# Fitting a nanobody to a Bosea recombinase domain protein

An exposed protein surface poses a chemical problem: a binder must cover its nonpolar side chains while satisfying the polar groups that lie among them. Here, phenylalanine, leucine and valine share a site with hydroxyls, amides, a lysine and open backbone. The target is a resolvase/invertase-type recombinase catalytic domain-containing protein from Bosea, and the binder is a 119-residue nanobody. All structures and binding effects are computed, not measured.

Target sequence: MTVYQVKAFTRTSKENKRAASAAEALRLFREMQTGSGVTSCAVFQKGVLVSQSELERAANREQNLRA

Starting nanobody: EVQLVESGGGVVQPGGSLRLSCAASGFTFSGQYSYWYRQAAGIERELIASIDDDGSTRYVDSVKGRFTISRDNSENTMYLQMNSLRAEDTGLYYCATIVRLRGEFENVWGQGTLVTVSS

This is the structural model for those sequences.
Amino acid sequence: MTVYQVKAFTRTSKENKRAASAAEALRLFREMQTGSGVTSCAVFQKGVLVSQSELERAANREQNLRA
Amino acid sequence: EVQLVESGGGVVQPGGSLRLSCAASGFTFSGQYSYWYRQAAGIERELIASIDDDGSTRYVDSVKGRFTISRDNSENTMYLQMNSLRAEDTGLYYCATIVRLRGEFENVWGQGTLVTVSS
């Protein structure tokens, strides 16, 4: 249904990646926020900011459903 | 600590105006990506306006031409000027900002200020 958007911003660029799962969104968030010159990095679902702890809980639910 | 506090909400008639404020403490607004959201009863919170680190603004279609987001660095405050208010604008209005704390970017939200548009 709804995918996540992970966005990282520098002074000169904006990077936006989509993730189909909370686990992927969390991985991208952790990776992209370490980029050189990044001034902001955040995850959105349906345009609403999603916190790291919310992503962690969602990723845990995803893993349990697959098991 | 790090905090956002909204103010300026109230009851207005259709066609009226309100100016919302979002005061920051514990960090500076300058250079941050910041947002206004609103939430009507029974509806998911929706993004309505944003302001980028360079001051560029964006709006959803339903508020374009009526709402203006701005930032005053000397007062460490972000604003939402709301004109030509309609009944569908009724709801809780939240400001949000993304800041780096302890090495990671975190979301900071205000508690919300209520706007009621009724005749």
């Amino acid at each position: 249904m709804t995918v996540y958007q992970v966005k990282a911003f520098t002074r000169t660029s904006k990077e936006n990646k989509r993730a189909a799962s909370a686990a992927e969104a969390l991985r991208l968030f952790r990776e992209m926020q370490t980029g050189s010159g990044v001034t902001s990095c955040a995850v959105f679902q349906k345009g609403v900011l999603v916190s790291q702890s919310e992503l962690e809980r969602a990723a845990n639910r995803e893993q349990n459903l697959r098991a | 600590e790090v905090q956002l506090v909204e103010s300026g909400g109230g009851v207005v008639q259709p066609g009226g105006s309100l100016r919302l404020s979002c005061a920051a403490s514990g960090f500076t607004f300058s250079g941050q990506y910041s947002y206004w959201y609103r939430q009507a009863a029974g509806i998911e919170r929706e993004l309505i306006a944003s302001i980028d680190d360079d001051g560029s603004t964006r709006y959803v279609d339903s508020v374009k031409g009526r709402f203006t987001i701005s930032r005053d660095n000397s007062e460490n405050t972000m604003y939402l000027q709301m004109n030509s208010l309609r009944a569908e604008d009724t709801g809780l209005y939240y400001c949000a900002t993304i800041v780096r704390l302890r090495g990671e970017f975190e979301n900071v939200w205000g508690q919300g200020t209520l706007v009621t548009v009724s005749s």

Numbering is sequential along each chain and follows no antibody scheme. In the starting model, Y33 of the binder's CDR1 loop rests on target F9 and S40, and binder Y35 on target F44 and L49. Framework Y37 hydrogen-bonds to the target backbone at G47 and L49. In CDR2, D52 forms a salt bridge with target K14, while CDR3 reaches from target L49 to the helix bearing F29 and Q33.

Each mutant alters the binder and is compared with the parent sequence, meaning the best design so far.

## 1. D53->E

Our model suggests that D53->E greatly hinders recognition of the target. Binder D53, in CDR2, only grazes target T39, yet lengthening it by one methylene leaves no reliable binding pose. So slight a contact does not explain the loss.

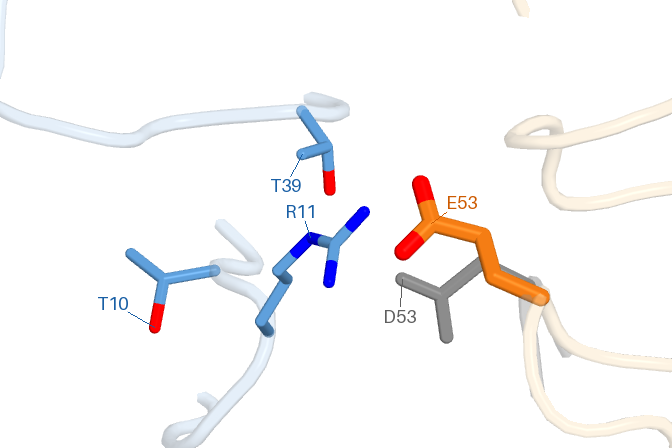
D53->E overlaid on the parent pose, with the old side chain gray, the new one orange and target T10, R11 and T39 blue. Only one of the repeated predictions is pictured each time, with dashes for its possible hydrogen bonds; only those that persist from model to model count as bonds in the text.

## 2. D53->S

The D53->S mutant's predicted affinity also falls sharply. Serine is smaller than aspartate and uncharged, and the complex again cannot be placed with confidence. Aspartate may help shape CDR2, although its glancing contact with target T39 offers no evidence for this.

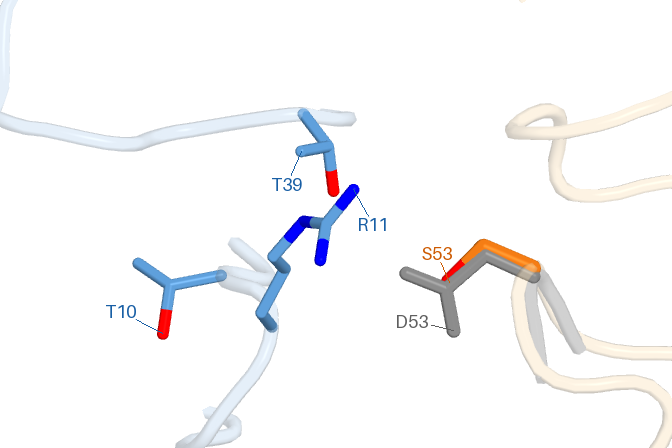
D53->S overlaid on the parent pose, near target T10, R11 and T39.

## 3. Y35->I and F105->T

If Y35->I and F105->T are made, binding is likely to be much poorer. Binder Y35 covers target F44 and L49, while F105 in CDR3 nestles among target F29, Q33 and residues V38 to C41. With smaller, branched replacements, no convincing pose emerges. Lost aromatic packing is a plausible cause, but neither mutation can be blamed alone.

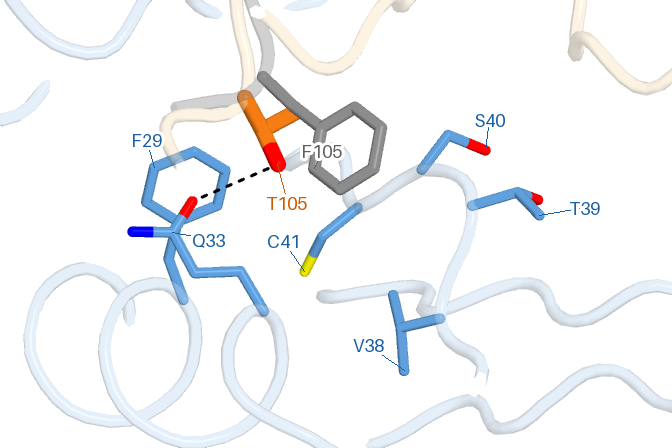
F105->T among target F29, Q33, V38, T39, S40 and C41.

## 4. Y33->H and I98->T

With Y33->H and I98->T, predicted binding improves greatly over the parent sequence. Binder H33 keeps the contacts with target F9 and S40. In CDR3, I98 lies against target A42 and L49, whereas T98 retains the L49 contact and hydrogen-bonds to target S40. Threonine is branched like isoleucine but carries a hydroxyl, which may suit the neighboring serine, although this pair cannot apportion the credit.

Both mutations are carried forward. In the new parent sequence, binder R100 and N107 also hydrogen-bond to the target backbone, at Q33 and V50 respectively.

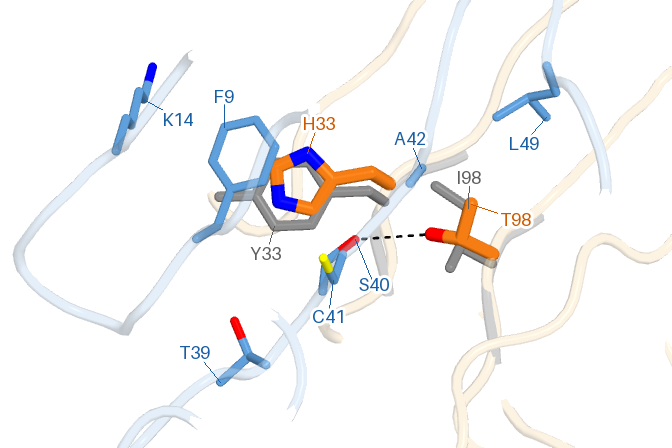
Y33->H and I98->T with target F9, S40, A42, L49 and nearby residues.

## 5. H33->W and R58->D

The computed effect of H33->W with R58->D is about neutral for binding. Tryptophan still meets target F9 and S40 and extends to K14. In CDR2, R58->D removes a positive charge near that target lysine, but the aspartate finds no lasting partner. Two chemically reasonable changes thus yield no net gain, and neither is kept.

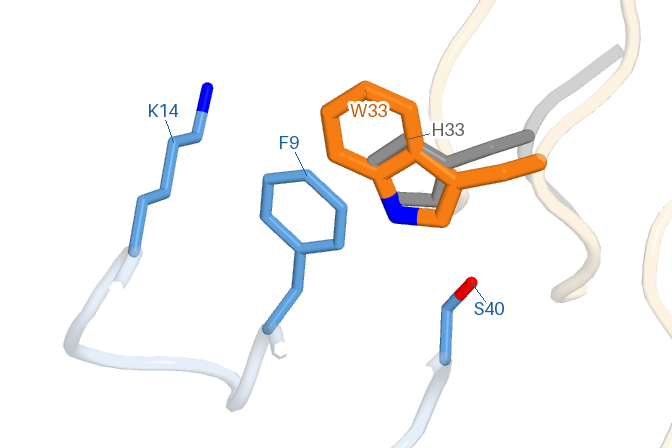
H33->W beside target F9, K14 and S40.

## 6. H33->Y and N107->L

Our model suggests that H33->Y with N107->L severely hinders recognition, leaving no dependable pose. Binder N107, in CDR3, touches target L49 and hydrogen-bonds to the V50 backbone, a bond that a leucine side chain cannot make. Since Y33 fits against target F9 and S40 in the starting design, suspicion falls on L107, though it is not tested alone.

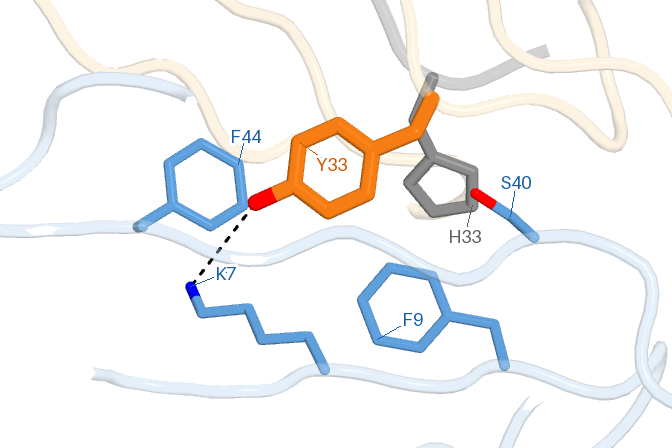
H33->Y with target K7, F9, S40 and F44.

## 7. T98->L

The T98->L mutant's predicted affinity decreases steeply, and its placement on the target becomes uncertain. Leucine lacks the hydroxyl that bonds to target S40. It is also larger and branches farther from the backbone, so it may be a poor match in both polarity and shape.

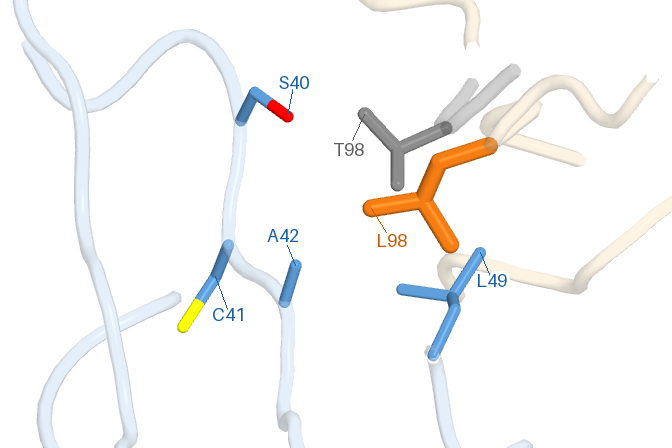
T98->L near target S40, C41, A42 and L49.

## 8. H33->L and N107->Q

If H33->L and N107->Q are made, binding is expected to be far poorer. No trustworthy pose remains. Leucine removes the ring facing target F9 and S40, while glutamine lengthens the side chain whose amide meets the target V50 backbone. That hydrogen bond may need asparagine's shorter reach, but either mutation could be responsible.

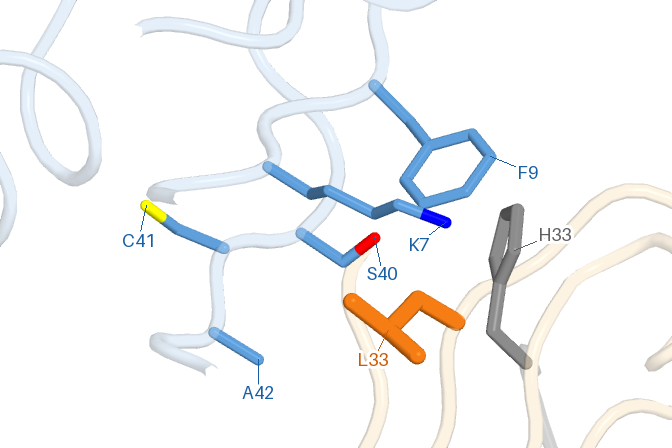
H33->L with target K7, F9, S40, C41 and A42.

## 9. H33->F and R100->K

With H33->F and R100->K, modelled binding holds roughly steady. Phenylalanine preserves the packing against target F9 and S40. In CDR3, lysine loses arginine's hydrogen bond to the target Q33 backbone and merely brushes that residue. Either the bond contributes little or the two mutations offset each other. The parent sequence is unchanged.

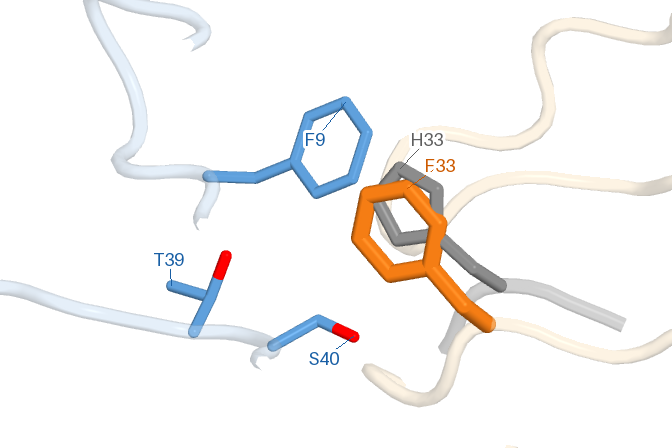
H33->F beside target F9, T39 and S40.

## 10. R100->S and E104->R

The predicted effect of R100->S with E104->R is strongly unfavorable, and no pose is well supported. Both CDR3 residues normally meet target Q33, R100 through a hydrogen bond and E104 through packing. Shortening one and reversing the charge of the other may disturb how the loop sits against the helix.

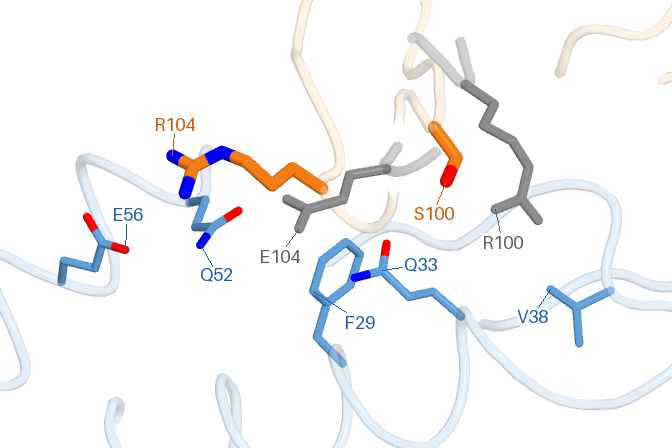
R100->S and E104->R with target F29, Q33, V38, Q52 and E56.

## 11. H33->P

Our model suggests that H33->P enhances recognition of the target. Proline touches target F9 and S40, just as histidine does, so the contacts alone do not explain the gain. Its ring restricts the backbone and may hold CDR1 in a suitable shape while presenting a compact nonpolar face. P33 joins T98 in the parent sequence.

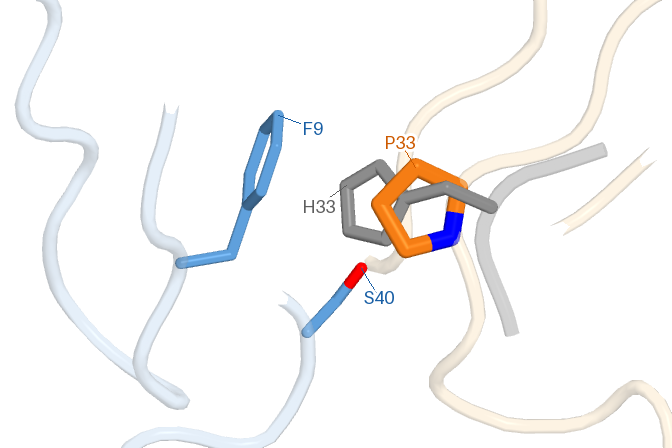
H33->P beside target F9 and S40.

## 12. F105->Y

The F105->Y mutant's computed affinity drops markedly. Tyrosine still contacts target F29, Q33, S40 and C41, but loses V38, T39 and the backbone hydrogen bond to Q33. The hydrogen bonds from binder T98, R100 and N107 to target S40, Q33 and V50 also disappear. The pocket apparently cannot accept an added hydroxyl without shifting much of CDR3, showing how a conservative substitution can have distant effects.

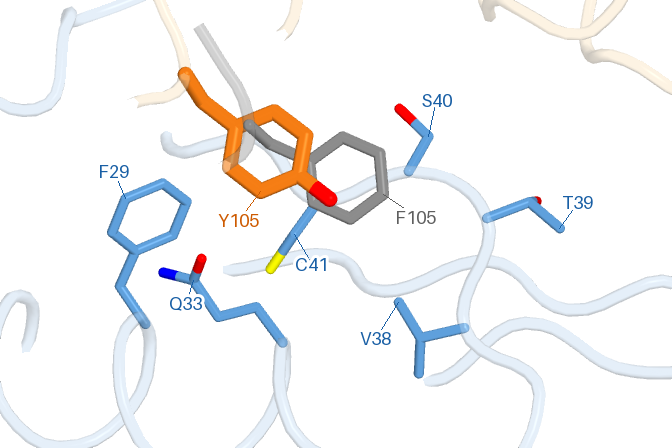
F105->Y among target F29, Q33, V38, T39, S40 and C41.

## 13. D52->W and R58->M

If D52->W and R58->M are made, binding is expected to be poorer. Binder W52 gains contact with target F9 but gives up the salt bridge to K14. Binder M58 removes the like charge near that lysine and makes no persistent contact. The salt bridge seems to be worth more than the new packing and relieved repulsion together, though its loss is not isolated.

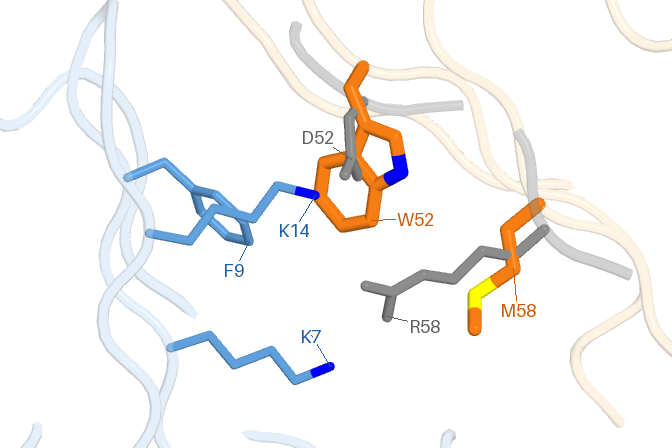
D52->W and R58->M with target K7, F9 and K14.

## 14. E104->S

With E104->S, predicted binding stays about level with the parent sequence. Glutamate rests against target Q33, whereas serine only skims Q33 and Q52. Neither the charge nor the length of this binder side chain appears essential, but the mutation brings no advantage and is not kept.

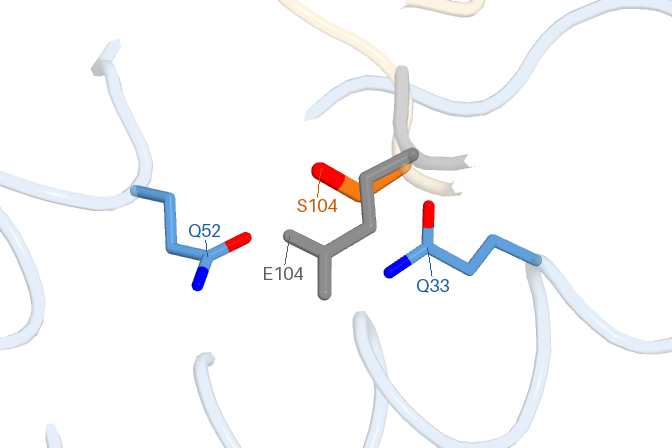
E104->S near target Q33 and Q52.

## 15. E104->Q and F105->L

The modelled effect of E104->Q with F105->L is highly unfavorable, with no credible pose. Glutamine is a mild change beside target Q33, at a position that tolerates serine. The likelier cause is therefore leucine, which is hydrophobic but cannot reproduce a flat ring between target F29 and residues V38 to C41.

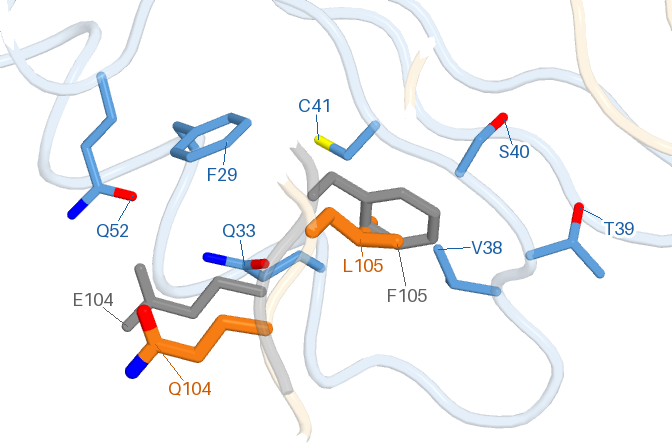
E104->Q and F105->L with target F29, Q33, V38 to C41, and Q52.

## 16. T98->E and N107->F

Our model suggests that T98->E with N107->F greatly hinders recognition, and it cannot settle on a pose. Glutamate replaces the small partner of target S40 with a longer, charged group that may be costly to bury. Phenylalanine removes the amide that bonds to the target V50 backbone. Either change could account for the loss.

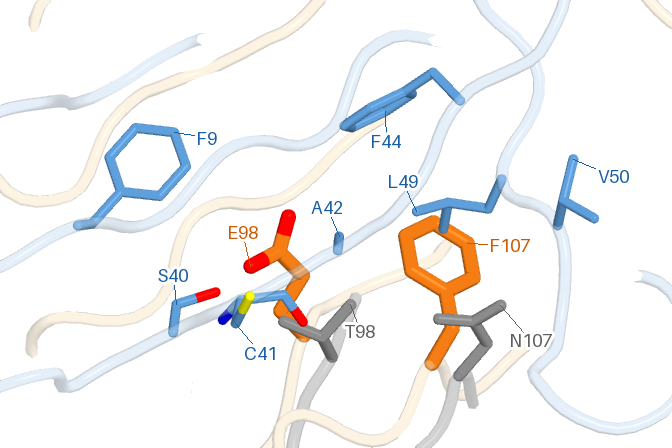
T98->E and N107->F overlaid on the parent pose, with target residues including S40, A42, L49 and V50.

## 17. T98->I

The T98->I mutant's predicted affinity decreases. Restoring isoleucine recovers packing against target A42 and L49 but removes the hydrogen bond to S40, and binder R100 loses its bond to the target Q33 backbone. This reversion isolates the benefit of threonine when P33 is present, and suggests that a well-placed hydroxyl outweighs extra nonpolar contact here. T98 is retained.

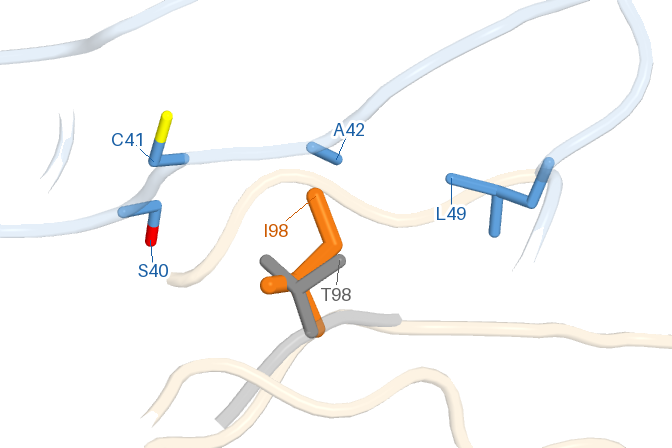
T98->I near target S40, C41, A42 and L49.

## What this target wants from a binder

The best design overall carries Y33->P and I98->T. It is predicted to bind far better than the starting nanobody, with moderate confidence in the modelled interface.

Final nanobody: EVQLVESGGGVVQPGGSLRLSCAASGFTFSGQPSYWYRQAAGIERELIASIDDDGSTRYVDSVKGRFTISRDNSENTMYLQMNSLRAEDTGLYYCATTVRLRGEFENVWGQGTLVTVSS

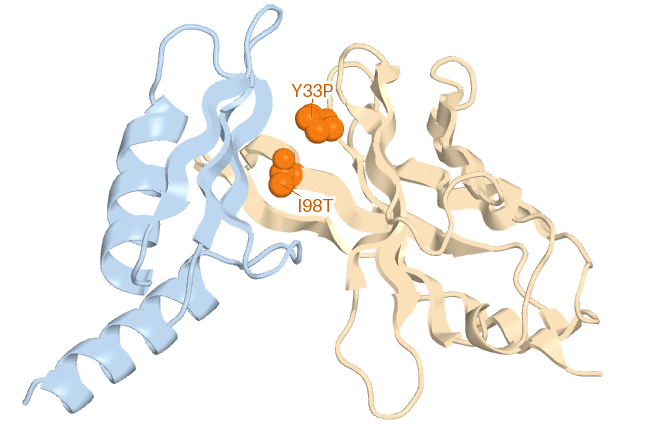
The final complex, with the target pale blue, the binder pale orange and side chains that differ from the start as orange spheres.

The predictions favor a closely fitted nonpolar anchor with short polar side chains nearby. Phenylalanine at binder position 105 fills the space between the target's helix and strand. Threonine at binder position 98 partners target S40. Binder N107 bonds to the target V50 backbone and binder D52 pairs with target K14, although the case for keeping these two rests on double mutants.

At binder position 33, proline is preferred against target F9, while several aromatic rings also fit. Binder Y35, Y37 and W109 gather around target L49, though the last two are never varied. Aspartate is favored at binder position 53, for reasons the contacts leave unclear. There appears to be more latitude at binder position 104, which accepts serine, and at 58 and 100, which accept aspartate and lysine respectively in double mutants.

The predictions argue against adding a hydroxyl to binder F105 or removing its ring, putting larger side chains at position 98, replacing D53, or exchanging the polar contacts of D52 and N107 for hydrophobic bulk.